# Side-chain swaps in a nanobody against a coral fibroblast growth factor

The target is fibroblast growth factor from Scleractinia.

Target sequence: MVFRLTEISGVDLLPRKRKLQCRNGHFLEVRPDGTVRGTKNNDSIYTVFHLNSVGPNIVTLWAAEARLYVGIDDRGNIVTSASKIPSCELREKLDTEFFTSLSKEFSPRRLHCLAISVQGKVRSSILTSSQNVQFITKRLH

Starting nanobody, numbered sequentially along the chain: QLQLVESGGGLVQAGGSMRLSCAASRNISLDIMGWHRQAPGKQRELVAKIEDGVTEYADSVKGRFTISRDNTKNTVYLQMNSLKVEDTAVYYCAALSHELLKAYWGQGTQVTVSS

Folding the sequences together gives this model.
């Protein structure tokens, strides 16, 4: 029997430790006061996230230093929470250019993607093909 | 600037094996590398990806396909075993440069699996 490198014995025991860099260059950042923003500062400790699988293509984003989950609520607002609440369960989808989108679907036709604007403002977007919703989940060294 | 050239495609019988190669024009050790395929009338889909030794596969190829990278040769491989007619497609090598935040594609190589 040959195991794939991504196959773990039924359970993801270790989180994926990542920085999330938007295609426009901004890193997702969560500061201890709950501020969610984009930053060009790759060295910020507030850009480190733990991605944990909680179902097929469903992940949570845990801001490791701020100790907050990031989510999208049913009004499309970006929220943070110290507890893993349903708004924090995001769909992770890889596109054909290897960029990742992170989204919440509230009804069959209402999908909100995590986005960072070119000015560094973090929000949700219903535009699923914008560069502002495309992320690289960069591994830590 | 990154150029990718695929090779190794062709005709193969169902149940057979084939290895695709993708030669890159520069060092690729820091890039995400992968294979996509496009069957007639279908959208291009991810087949396999490798980043820093960590691999990921489409469900349809798990256990049959293996992606690997030889950084000394700037080459990525796709070993395809237990081939099925449904694996018939044009296979594309692809890379994502973390530095440039840009994807690069090869020209594709045809794989045809006959019954």
């Amino acid at each position: 029997m040959v195991f794939r490198l991504t196959e773990i014995s039924g359970v993801d025991l270790l989180p994926r430790k990542r920085k999330l860099q938007c295609r426009n260059g901004h890193f997702l950042e969560v500061r201890p006061d709950g501020t969610v923003r984009g930053t060009k500062n790759n060295d910020s400790i507030y850009t480190v996230f733990h991605l944990n699988s909680v179902g097929p293509n469903i992940v949570t984003l845990w801001a490791a230093e701020a100790r907050l989950y990031v989510g999208i609520d049913d009004r499309g607002n970006i929220v943070t929470s110290a507890s893993k609440i349903p708004s924090c369960e995001l769909r992770e989808k890889l596109d054909t250019e290897f960029f990742t989108s992170l989204s919440k679907e509230f009804s069959p036709r209402r999908l909100h993607c995590l986005a960072i604007s070119v000015q560094g403002k973090v929000r949700s977007s219903i535009l699923t093909s914008s560069q502002n919703v495309q992320f690289i989940t960069k591994r830590l060294h | 600037q990154l150029q990718l050239v695929e090779s190794g495609g062709g005709l193969v019988q169902a149940g057979g094996s084939m290895r695709l190669s993708c030669a890159a024009s520069r060092n690729i050790s820091l890039d995400i590398m992968g294979w996509h395929r496009q069957a007639p009338g279908k959208q291009r889909e991810l087949v396999a990806k490798i980043e820093d030794g960590v691999t990921e596969y489409a469900d349809s190829v798990k256990g049959r396909f293996t992606i690997s990278r030889d950084n000394t040769k700037n080459t990525v491989y796709l070993q395809m075993n237990s081939l099925k007619v449904e694996d018939t497609a044009v296979y594309y090598c692809a890379a994502l440069s973390h530095e440039l935040l840009k994807a690069y594609w090869g020209q594709g190589t045809q794989v045809t699996v006959s019954s």

Nothing here is measured in the laboratory: the structures and all effects on binding are computed predictions.

1. What does V54I do? In the binder's CDR2 loop, V54 only grazes target L5, T6 and R139.

Result: The variant ranks about level with the starting design, which remains the running best. I54 keeps just a light contact with target R139, so the extra carbon probably finds little to do.

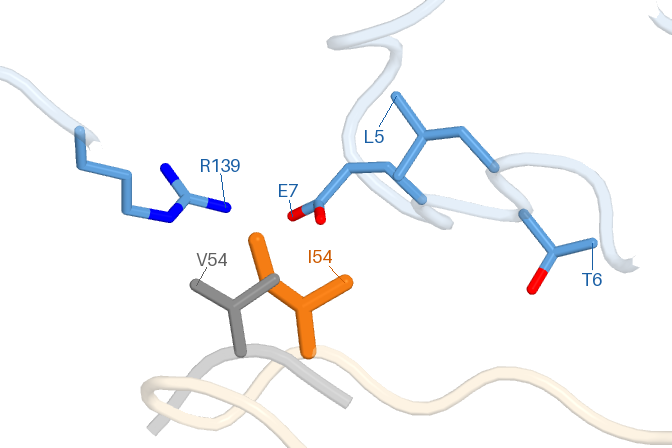
V54I beside target L5, T6, E7 and R139, with the old side chain in gray, the new one in orange and target residues in blue. The close-ups each come from a single predicted structure, whose polar contacts are dashed; the text follows the consensus of the predictions, so the two can differ.

2. How does A94F fare? The binder's A94, in CDR3, rests its methyl group against target F98.

Result: This swap is expected to hurt and is dropped. The variant cannot be placed reliably on the target, so its contacts are unknown. A plausible reason is that a second ring competes for the space that target F98 occupies.

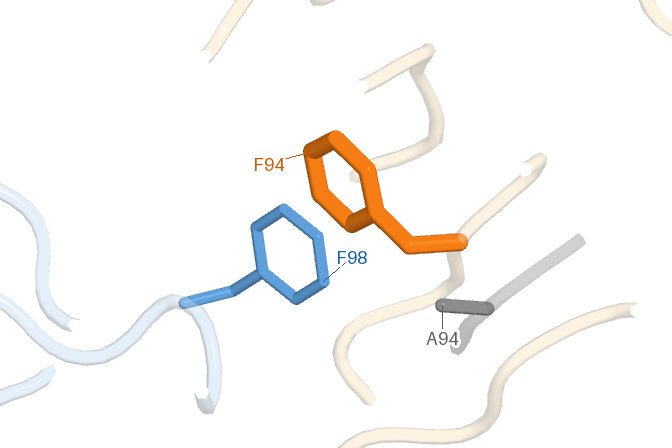
The binder's A94F swap with target F98.

3. What follows from Y57D? The binder's Y57, in CDR2, has no consistent contact with the target.

Result: The modelled interaction is essentially unchanged, and Y57 stays. D57 also finds no lasting partner, which may explain why trading a ring for a negative charge matters so little.

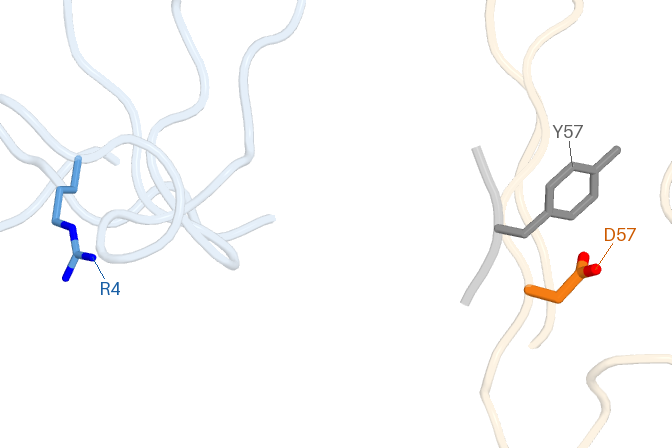
The binder's Y57D swap with target R4.

4. What happens with I32W? The binder's I32, in CDR1, lies against target F98.

Result: The variant ranks lower, so I32 is retained. No dependable structure of the complex emerges. Tryptophan may be the wrong shape to sit beside the target's ring, although it too is hydrophobic.

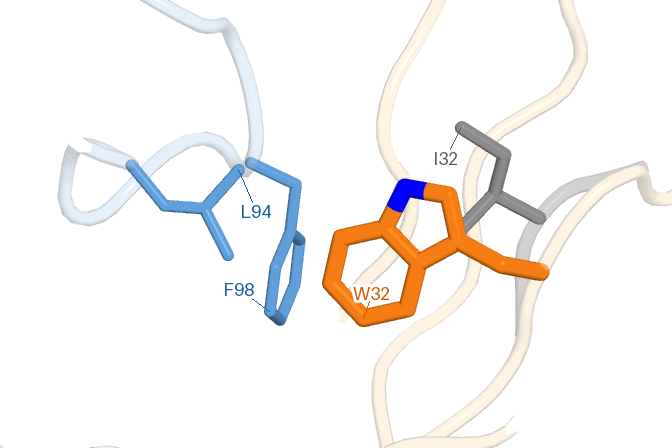
The binder's I32W swap with target L94 and F98.

5. How does L96Y compare with the running best? The binder's L96, in CDR3, touches a hydrophobic cluster of target F98, F99 and I136.

Result: The modelled interaction gets weaker, and the swap is discarded. The variant's position on the target is uncertain, but a rigid ring with a polar tip may fit this cluster less well than leucine.

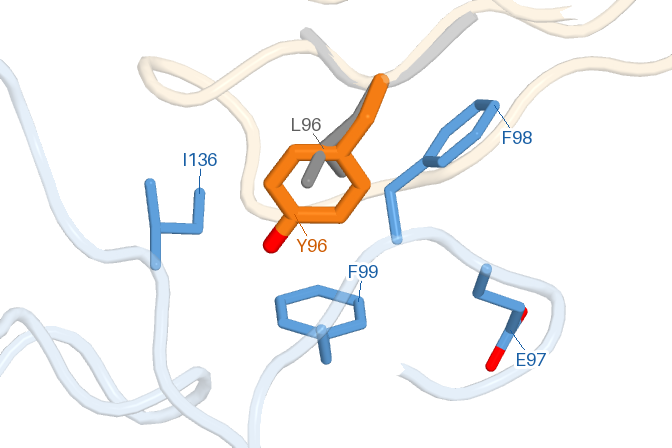
L96Y, overlaid on the earlier design's pose, with target E97, F98, F99 and I136.

6. What is the effect of G53N? The binder's G53, in CDR2, makes no regular contact with the target.

Result: The ranking hardly moves, and G53 stays. N53 does not engage the target either, suggesting that the loop accepts this side chain without gaining from it.

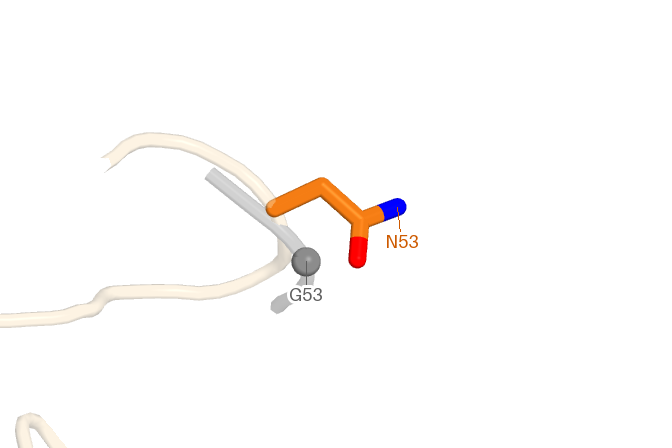
The binder's G53N swap, with no target residue near enough to draw.

7. What does H98W do? The binder's H98, in CDR3, sits against target I136 and K138.

Result: The swap is expected neither to help nor to hurt, and is not kept. W98 touches target K138 and forms a backbone hydrogen bond with it, but loses I136. These changes may offset each other.

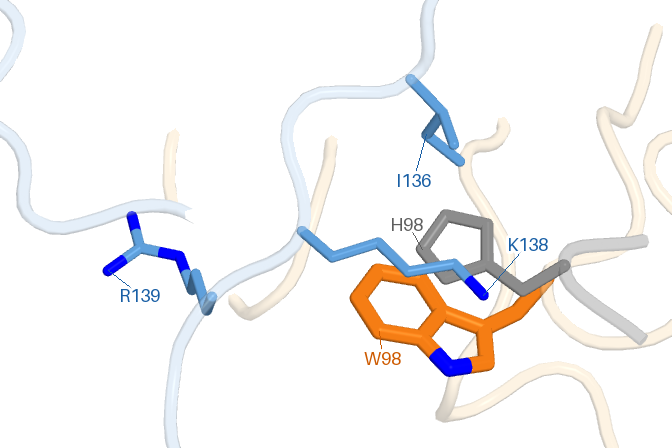
The binder's H98W swap with target I136, T137's neighbor K138, and R139.

8. Where does L96K rank? This swap replaces the binder leucine that meets target F98, F99 and I136.

Result: It ranks lower than the running best, so L96 remains. There is no trustworthy placement to inspect. Burying a charge among hydrophobic side chains is generally costly, which is a likely explanation.

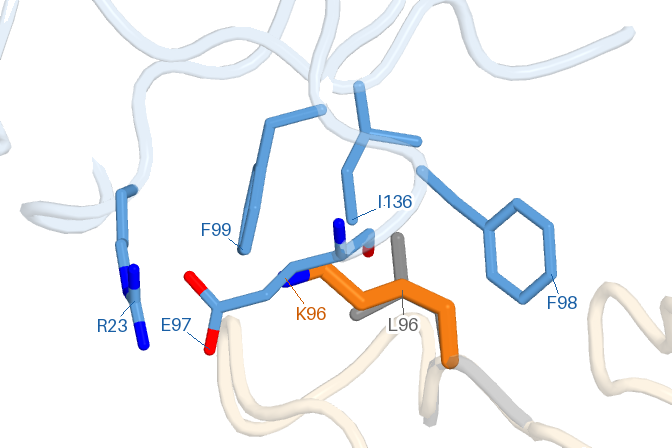
L96K, overlaid on the earlier design's pose, with target R23, E97, F98, F99 and I136.

9. How does E51W fare? The binder's E51, in CDR2, brushes target T137 and R139.

Result: The modelled interaction weakens, and E51 is kept. The complex is too uncertain to assign new contacts. The large ring may crowd the interface, or the lost negative charge may matter near the target's arginines.

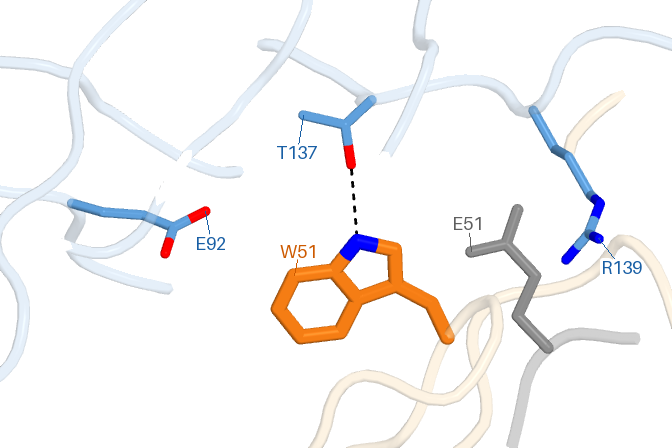
The binder's E51W swap with target E92, T137 and R139.

10. What happens with K49V? The binder's K49, in CDR2, leans on target L94 and F98.

Result: The variant ranks higher and becomes the running best. V49 touches the same residues, so a change of partners does not explain the gain. Valine probably covers this hydrophobic surface without the cost of drawing a charged group away from water.

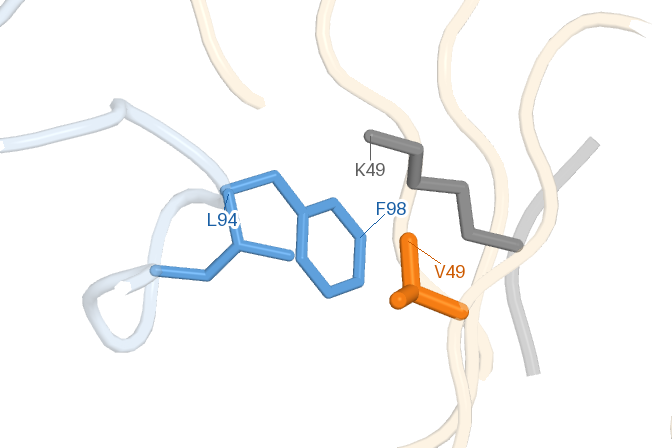
The binder's K49V swap with target L94 and F98.

11. What is the effect of H98F? In the running best, the binder's H98 contacts target I136 and K138, with a backbone hydrogen bond to K138.

Result: The modelled interaction gets much stronger, making K49V + H98F the running best. The new phenylalanine still touches target I136 and K138, but the hydrogen bond is absent and binder L96 loses contact with target I136. The contacts alone do not account for so large a gain. A nonpolar ring may suit isoleucine and the carbon chain of lysine better than histidine does, while the bulkier tryptophan may be unable to settle against both.

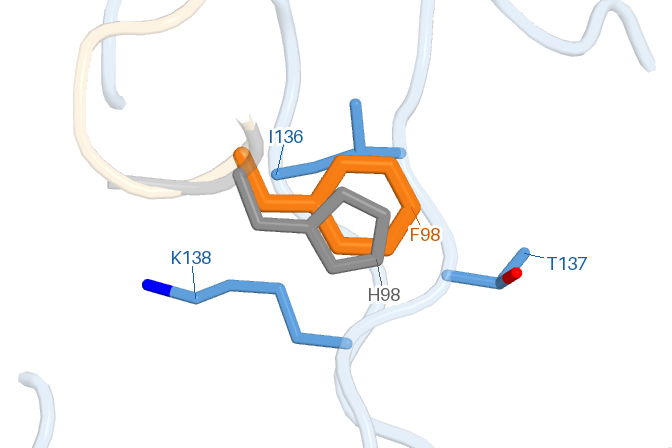
The binder's H98F swap with target I136, T137 and K138.

12. What follows from I32V? The binder's I32 contacts target F98, and this swap shortens it by one carbon.

Result: The variant ranks far lower and is set aside. It has no reliable modelled arrangement on the target. Since both a larger and a smaller hydrophobic residue lose ground, this position probably depends on the particular shape of isoleucine.

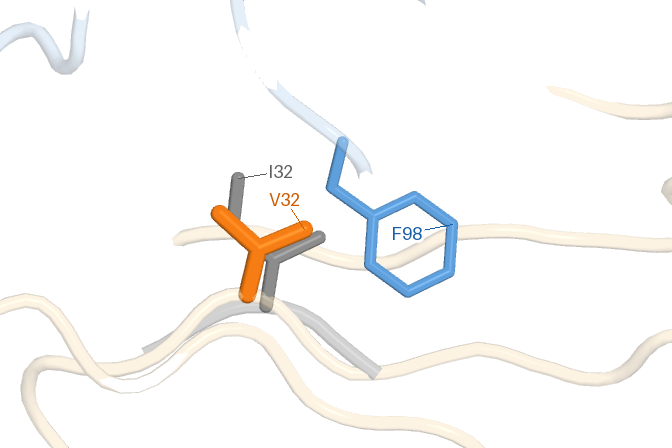
The binder's I32V swap with target F98.

13. How does D52F compare? The binder's D52, in CDR2, lies against target R139 and forms a salt bridge with it.

Result: The swap is expected to hurt badly, and D52 stays. The new contacts cannot be read with confidence, but phenylalanine cannot form a salt bridge, and that loss is the likely cause.

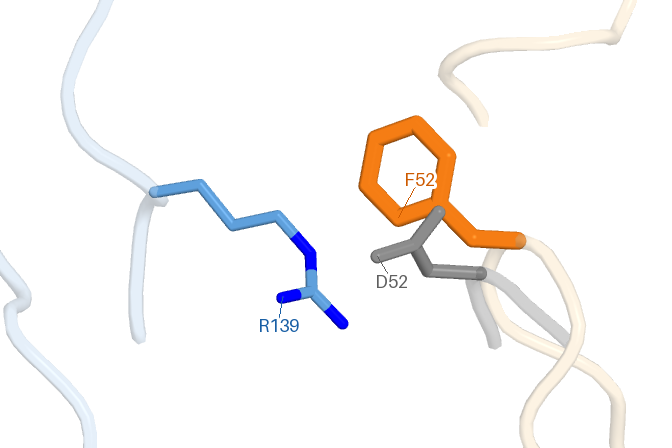
The binder's D52F swap with target R139.

14. What does E56D do? The binder's E56, in CDR2, touches target R4, L5 and T6 and hydrogen bonds to the backbone of L5.

Result: This variant ranks higher, and E56D joins the running best. D56 gives up those contacts and rests against target F3 instead. The shorter acid may let the target's N-terminal segment lie more comfortably, though the contacts do not establish why.

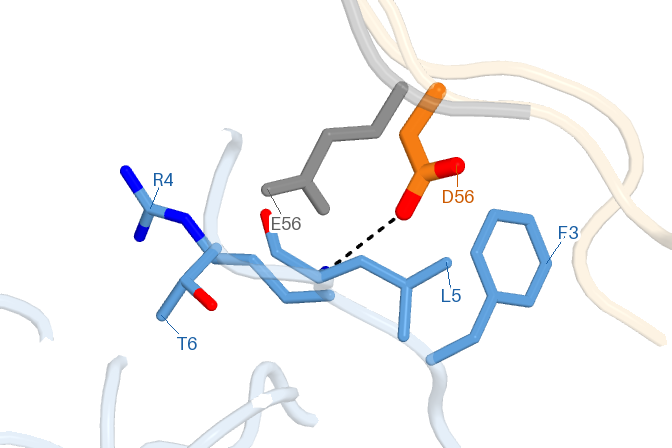
The binder's E56D swap with target F3, R4, L5 and T6.

15. Where does D52F rank with E56D in place? The binder's D52 still forms its salt bridge with target R139.

Result: It ranks far lower than the running best and is dropped. This time F52 is seen lying against target R139, which suggests that contact with a ring cannot make up for the lost charge pairing.

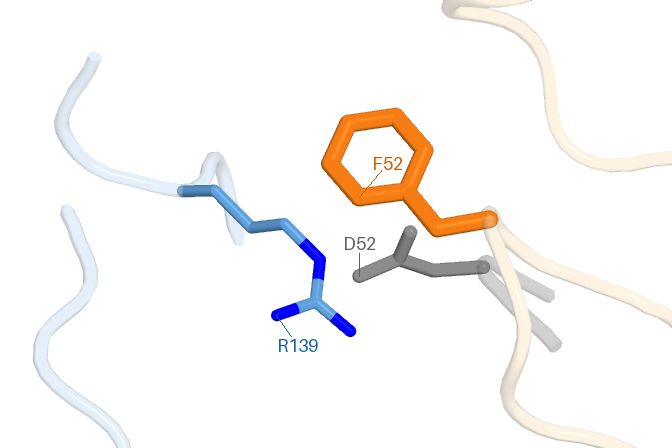
The binder's D52F swap shown alongside target R139.

The best design overall is K49V + H98F + E56D. It ranks far higher than the start, and its interface is predicted with moderate confidence.

Final sequence: QLQLVESGGGLVQAGGSMRLSCAASRNISLDIMGWHRQAPGKQRELVAVIEDGVTDYADSVKGRFTISRDNTKNTVYLQMNSLKVEDTAVYYCAALSFELLKAYWGQGTQVTVSS

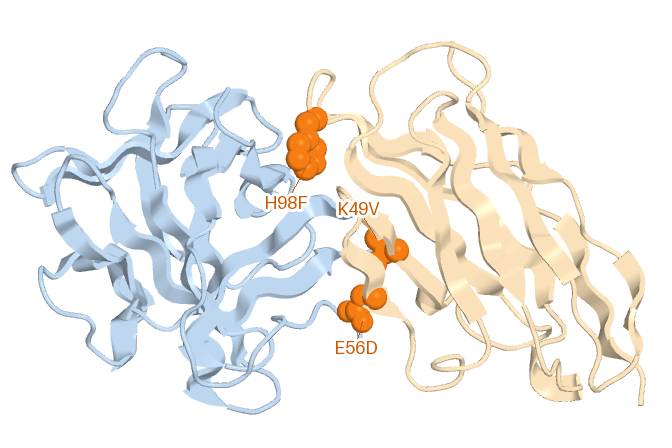
The whole final complex, with the target in pale blue, the binder in pale orange and the side chains that differ from the start as orange spheres.

What does this target want from a binder? The predictions favor a closely fitted, mostly hydrophobic surround for target F98, supplied by binder I32, H36, L46, V49, A94 and L96. Among the residues tried, they prefer isoleucine at 32, alanine at 94, leucine at 96 and valine at 49. Against target I136 and K138, they favor phenylalanine at binder position 98 over histidine, whereas tryptophan brings no gain.

Around this core, the predictions favor acidic residues in CDR2. In the final model, binder D52 forms a salt bridge with target R139, binder E51 forms one with target R4, and the short D56 meets target F3. Binder L101 also contacts target Q21, R23 and I136, while binder A103 meets target E97 and binder W105 meets target T96, but no variant tests these positions.

The swaps tried at binder positions 53, 54 and 57 make little predicted difference. The changes to avoid are aromatic rings at binder positions 32, 94 and 96, trimming I32, placing lysine against the target's hydrophobic patch, and trading the acids at 51 or 52 for large aromatic side chains.